# Fitting a minibinder to a PspA/IM30 family protein

The site on this bacterial PspA/IM30 family protein mixes two kinds of chemistry. Its helices present tryptophans and leucines, which tend to shelter from water, among lysines and arginines, which tend to stay wet. A binder has to accommodate both.

Target sequence: MSKLWDDLKDNMKEWGTAAVEKAEEVSKVAVAKTEELTKISKIKLDIHQLKREIRREKEALGKLVYEQAKDDNMVNFTGNSDFFIHVERINVISNDVLERENEINRIKEEYNIQDSDVSKEELIESSTDEKMDMDNGSAASENPE

Starting binder, a 63-residue minibinder with three helices: SDEIIEELERMLEKADEDDDDDDFLAEFLRIMIENLREAENPEEETVAIANMFEQFMDILESQ

Predicted starting complex, target first:
Amino acid sequence: MSKLWDDLKDNMKEWGTAAVEKAEEVSKVAVAKTEELTKISKIKLDIHQLKREIRREKEALGKLVYEQAKDDNMVNFTGNSDFFIHVERINVISNDVLERENEINRIKEEYNIQDSDVSKEELIESSTDEKMDMDNGSAASENPE
Amino acid sequence: SDEIIEELERMLEKADEDDDDDDFLAEFLRIMIENLREAENPEEETVAIANMFEQFMDILESQ
């Protein structure tokens, strides 16, 4: 663990310093990208940990099933509360993952709308900057945002 | 750029060879690579990733 982390630290220090020197002319855009990236990355890391927990619960289910099938050829698990506890945990965690995936999509849509407005600025249709009136009367703004 | 992505991919291969100790790092590397590949401006994305990484490392080291 520590060696790869140390290597990443060294690389990011070098790459970040060089990028900061080049990006000083675009600092506001880089700040907004930092906010979106940080929010989404925290959620993606949370999802990753939740998926690890699901794998652990599925492994526990597999072990339970194998031990019961091995000893007695049992295929009926209705009397085993541990079996249903693992199933319920998997269901709960799976719903948590779905909720977080939906949150990522909402964040991406929020920031993609901002990016789309910037791109449309170069294709300005002579629309007034109407603050995105949502009626599509003027999809592009002269200075969106 | 491509050079940064190639180095990140090399580090990801090493993290995947290790056991669970590097699992968080491997996922973090995947996130970085994905964002750099999708970026319209790789230099802006690199700044954003560097800022994010510094924040995460500050949190980890403060524990």
């Amino acid at each position: 663990m520590s060696k790869l982390w140390d290597d990443l630290k060294d690389n990011m220090k070098e790459w970040g310093t060089a990028a900061v020197e080049k990006a000083e002319e675009v600092s506001k855009v880089a700040v907004a990208k930092t906010e979106e990236l940080t929010k989404i990355s925290k959620i993606k890391l949370d999802i990753h940990q939740l998926k690890r927990e699901i794998r652990r619960e599925k492994e526990a289910l597999g072990k339970l099933v194998y031990e019961q099938a091995k000893d007695d050829n049992m295929v009926n698990f209705t009397g085993n509360s541990d079996f249903f506890i693992h199933v319920e945990r998997i269901n709960v965690i799976s719903n948590d993952v779905l909720e977080r995936e939906n949150e990522i999509n909402r964040i991406k849509e929020e920031y993609n709308i901002q990016d789309s407005d910037v791109s449309k600025e170069e294709l300005i249709e002579s629309s007034t900057d109407e603050k995105m009136d949502m009626d599509n009367g003027s999809a592009a703004s002269e200075n969106p945002e | 750029s491509d050079e940064i992505i190639e180095e990140l991919e090399r580090m990801l291969e090493k993290a995947d060879e290790d056991d669970d100790d590097d699992d968080f790092l491997a996922e973090f590397l995947r996130i970085m690579i994905e964002n750099l590949r999708e970026a319209e401006n790789p230099e802006e994305e690199t700044v954003a990733i560097a800022n994010m990484f510094e924040q995460f490392m500050d949190i980890l080291e403060s524990q």

Every structure and outcome here is computed, not measured in an assay. Each candidate mutates the working design, the best binder so far, and is compared with it.

## Helices 2 and 3 around the target's W5 and L45

What does E61D do to binding? Prediction: essentially nothing. The binder's E61, on helix 3, forms a salt bridge with target K9, while the shorter aspartate finds no lasting partner. That bridge appears dispensable.

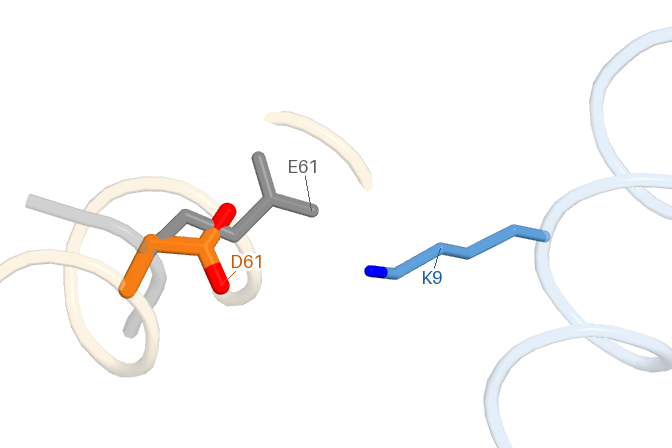
E61D beside target K9, with the old side chain gray, the new one orange and target residues blue. These views use one predicted model apiece and draw its polar contacts as dashes; the text follows the consensus of the predictions, so the two can differ.

Does F24V make this a weaker binder? Prediction: no, binding is about unchanged. On helix 2, the binder's F24 lies against target W5 and L45. Valine keeps only W5, and binder F56 loses target K42. A smaller nonpolar group seems sufficient here.

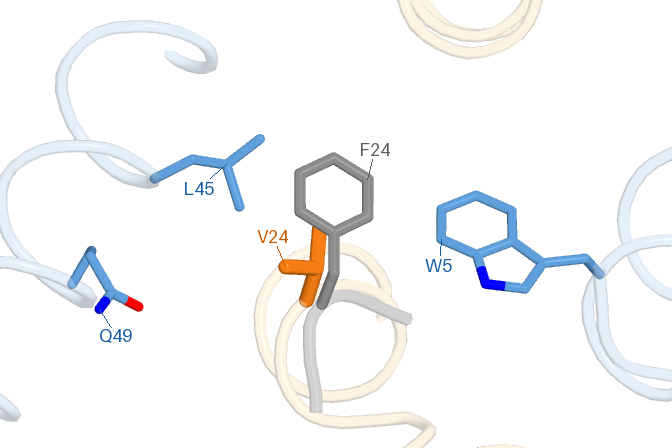
F24V with target W5, L45 and Q49.

Is L25F with N51G a gain-of-binding candidate? Prediction: no, it is neutral. The larger ring at binder position 25 adds target L8 to its L4 and W5 contacts, while glycine on helix 3 gives up a hydrogen bond to target T34. The binder repositions, and gains may offset losses.

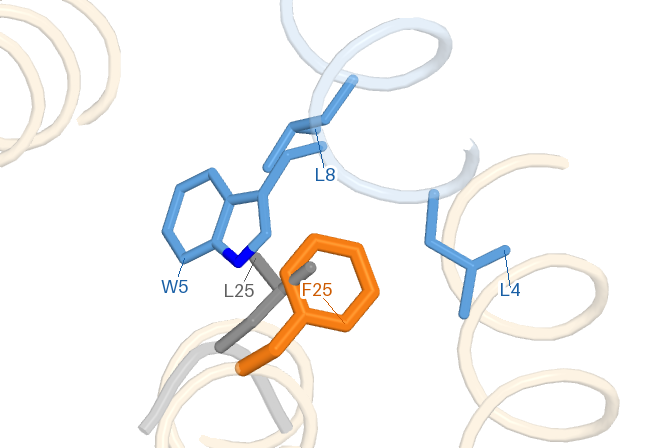
L25F with target L4, W5 and L8.

Might E27R weaken binding? Prediction: yes, greatly. The binder's E27 rests against target L45 and H48, hydrogen-bonding to the histidine. With arginine, no reliable bound arrangement emerges. A positive charge plausibly suits this basic stretch poorly.

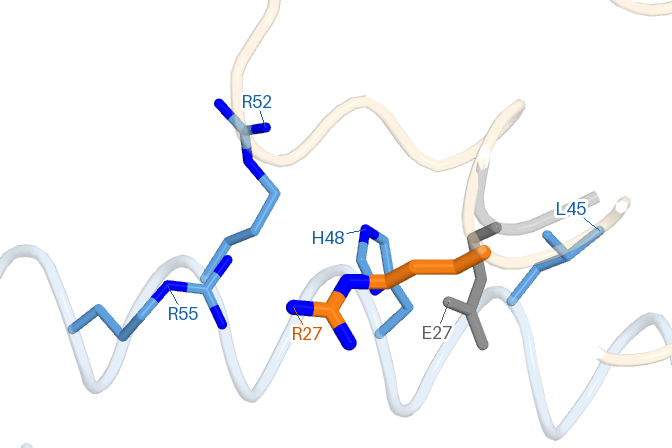
E27R laid onto the earlier design's pose, with target L45, H48, R52 and R55.

Judge F24R with E34F: does binding drop? Prediction: yes, it drops. The binder's placement becomes uncertain. One mutation puts charge where a ring met target W5 and L45, and the other removes a salt bridge to target K44. Either could be responsible.

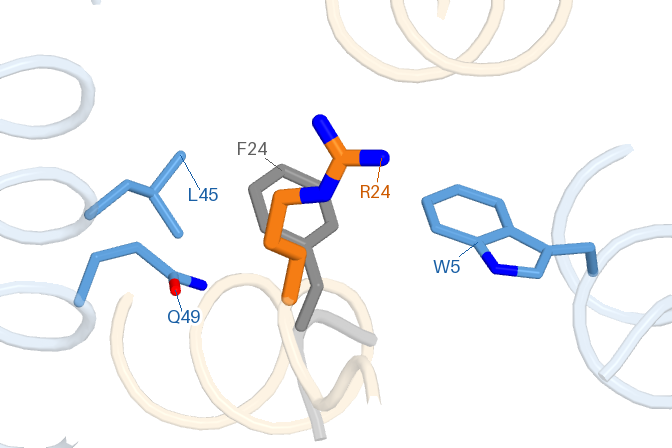
F24R laid onto the earlier design's pose, with target W5, L45 and Q49.

## Along helix 3

Does V47K with N51H strengthen, weaken or preserve binding? Prediction: it weakens it. The binder's V47 nestles among target A19, V20 and A30, and its N51 hydrogen-bonds to target T34. The mutant has no dependable docking. Lysine may fit that nonpolar patch badly, but histidine could share the blame.

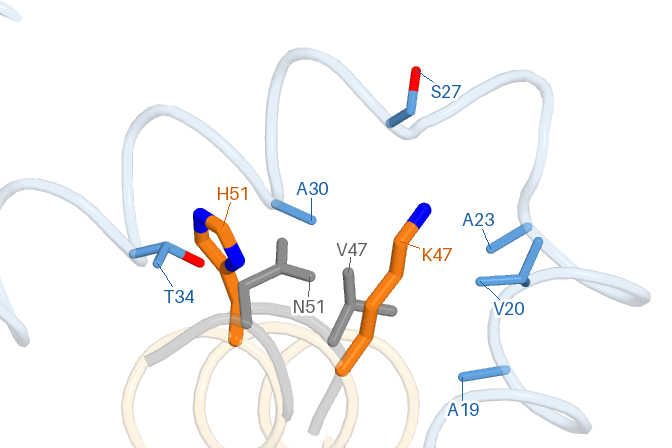
V47K and N51H with target A19, V20, A23, S27, A30 and T34.

What consequence does F53P have? Prediction: binding stays about level. The binder's F53 touches target W5, L8, K9 and M12, whereas proline touches M12 and G16. The binder resettles, with its N35 hydrogen-bonding to target S41. New contacts may compensate, though such tolerance is surprising for a residue that disrupts helices.

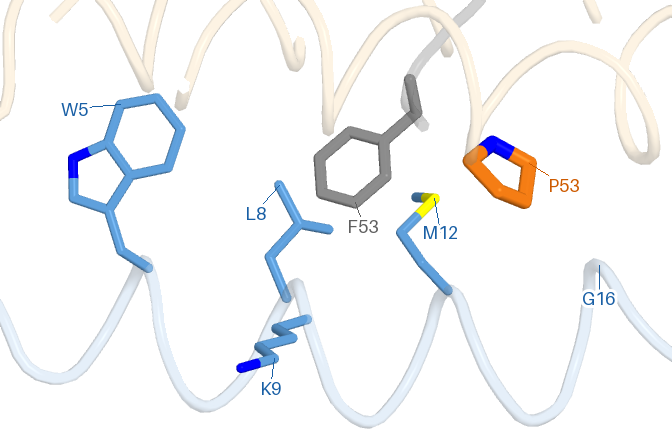
F53P with target W5, L8, K9, M12 and G16.

Does L60R make the binder weaker? Prediction: no, stronger. Both leucine and arginine lie against target W5 from the end of helix 3. Arginine can form a cation–π interaction with tryptophan, but the unchanged contacts do not establish a cause. L60R joins the working design.

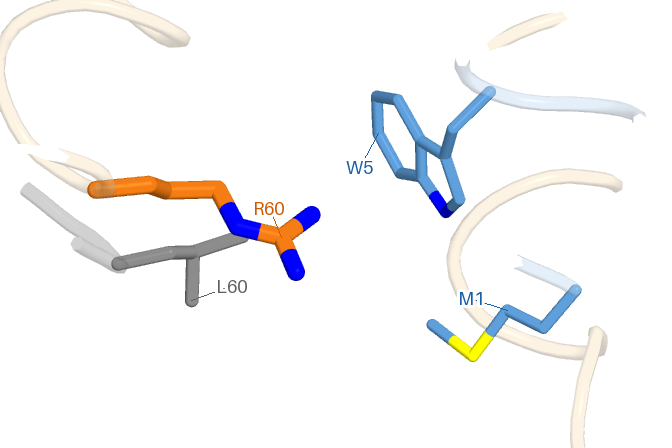
L60R with target M1 and W5.

## Helix 2 facing the target's L8, K44 and H48

Should L29E with E34R count as a gain? Prediction: no, it is a large loss. The binder's L29 had contacted target L8, and its E34 now only grazes target K44. The mutant cannot be placed with confidence. Burying an acid and bringing two positive charges together are both possible costs.

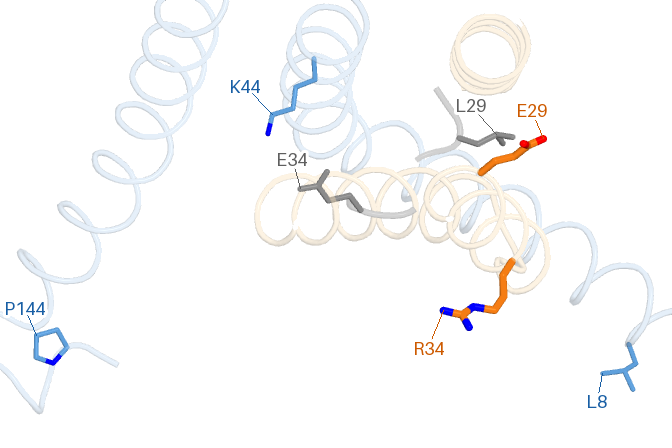
L29E and E34R with target L8, K44 and P144.

Would E34K alone weaken binding? Prediction: yes. The new lysine sits close to target K44, and binder I49 loses target L37. Repulsion is a likely reason, so even a glutamate making little contact may be worth keeping.

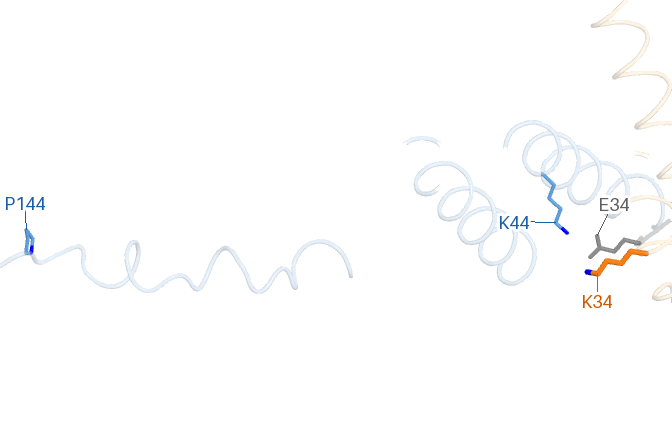
E34K with target K44 and P144.

Judge E27R again, now with R60 in the binder: does binding fall? Prediction: yes, it falls. Arginine still touches target H48 but loses the hydrogen bond and the contact with target L45. Binder D23 also loses its hydrogen bond to H48, suggesting that the disturbance spreads along the helix.

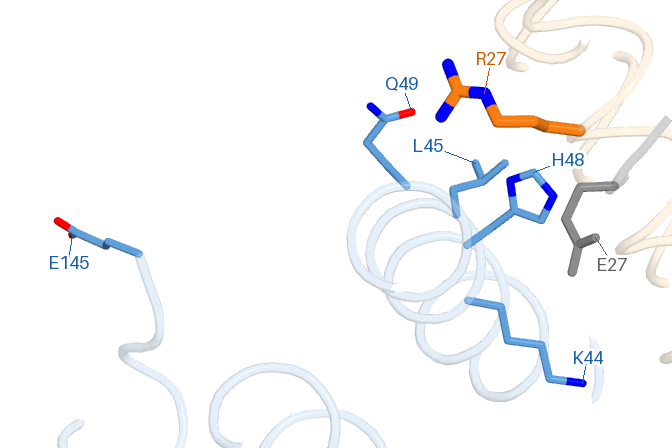
E27R with target K44, L45, H48, Q49 and E145.

## Acidic side chains near the target's K33 and H48

What is the best estimate for E45D? Prediction: binding weakens. In the working design, E45 on helix 3 forms a salt bridge with target K33. Aspartate meets target L37 instead, while binder I49 loses target M12 and L37, and binder F28 loses target W5. The disturbed nonpolar contacts may matter.

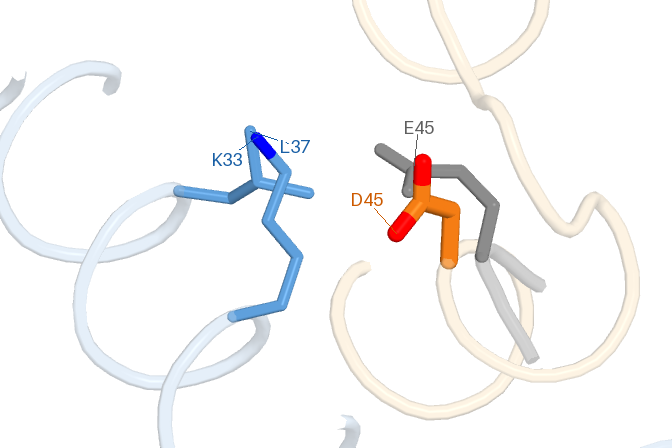
E45D with target K33 and L37.

How does D23Y affect binding? Prediction: it becomes weaker. The binder's D23, on helix 2, hydrogen-bonds to target H48 and pairs with target R52. Tyrosine merely leans on H48, and binder I49 again loses target L37. A neutral ring apparently cannot replace the carboxylate.

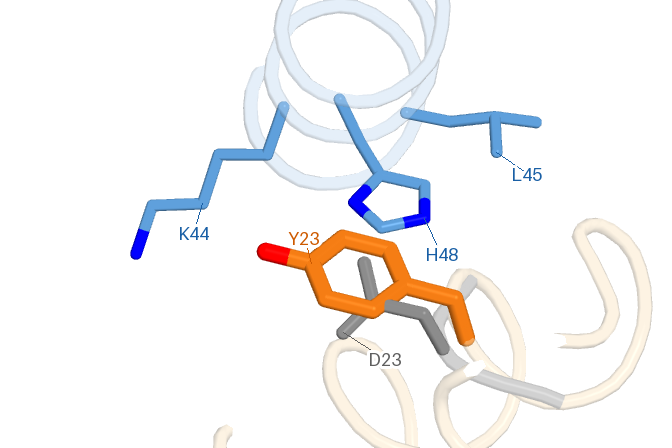
D23Y with target K44, L45 and H48, the old binder laid onto the new pose.

Does E45Q make a weaker binder? Prediction: no, a roughly equivalent one. Glutamine makes no persistent target contact, and the binder shifts, trading some contacts for others. Since the bridge to target K33 disappears here too, its loss alone probably does not explain E45D. Aspartate's shorter reach or poorer helix propensity might.

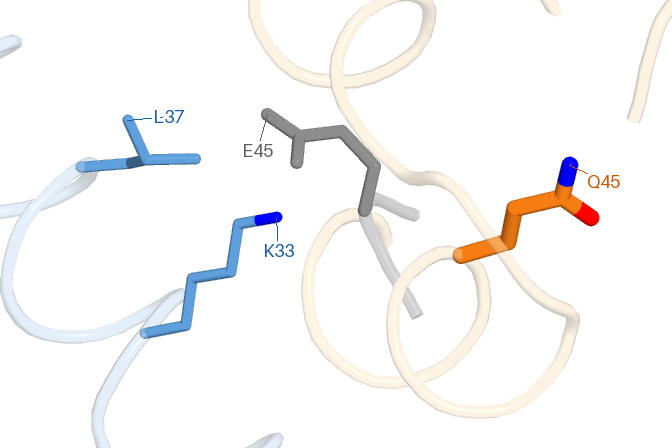
E45Q with target K33 and L37.

## The target's N-terminus and L37

Is D22E a gain-of-binding mutation? Prediction: yes, a large gain. Early in helix 2, the binder's D22 touches target M1. Glutamate only brushes target S2 and L4, but neighboring binder D21 now contacts and hydrogen-bonds to target W5. The extra carbon may let this end settle better, though these modest changes hardly explain the size of the effect. D22E is carried forward.

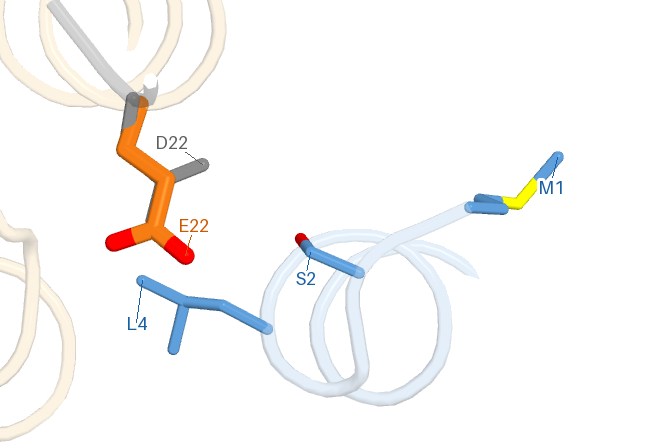
D22E with target M1, S2 and L4.

Might N35Q with I49F weaken binding? Prediction: no, it strengthens it. Both binder positions, on helices 2 and 3, keep touching target L37, although 49 loses target M12. Binder E22 gains a hydrogen bond to target S2, and binder E17 a backbone hydrogen bond to target R52, while binder D21 and F28 release target W5. The larger side chains may seat the binder better, but neither can be credited alone. Both are kept.

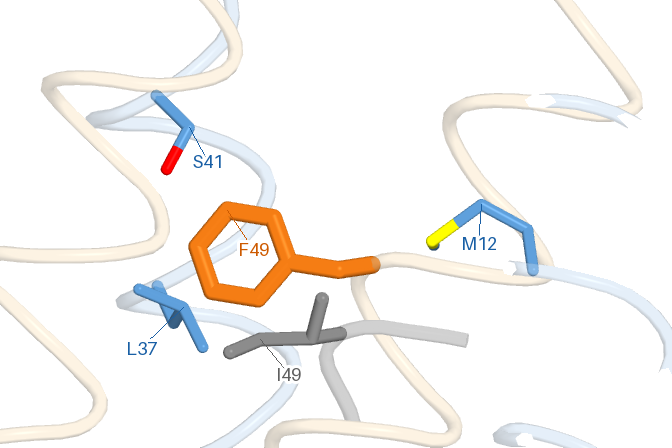
I49F with target M12, L37 and S41.

## What this target wants

The best design carries D22E, N35Q, I49F and L60R. It is predicted to bind far better than the starting binder, with a confidently modelled interface.

Final sequence: SDEIIEELERMLEKADEDDDDEDFLAEFLRIMIEQLREAENPEEETVAFANMFEQFMDIRESQ

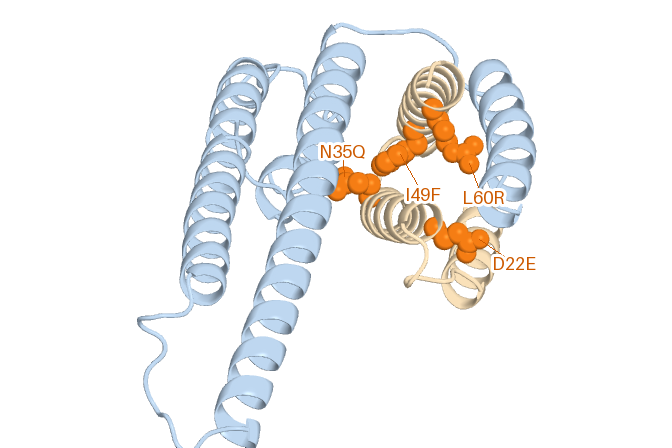
The final complex, with the target pale blue, the binder pale orange and side chains that differ from the start as orange spheres.

The predictions favor a nonpolar center with acidic groups beside it. Binder positions 24, 25, 28, 29, 32 and 53 cover the target's W5, L8, M12 and L45, while binder helix 1 meets target W15 and binder V47 meets target A19 and V20. Size seems negotiable at 24, and even 53 tolerates a drastic change.

The clearest preference is for the binder's D23 and E27, facing the target's H48 and R52. The predictions also favor glutamate at binder position 22, arginine at 60 against target W5, and the Q35 and F49 pair against target L37. The salt bridges from binder positions 45 and 61 appear optional.

They disfavor arginine at binder position 27, lysine at 34, tyrosine at 23 and aspartate at 45. Charges at nonpolar positions 24, 29 and 47 also look risky, though each appears only alongside a second mutation.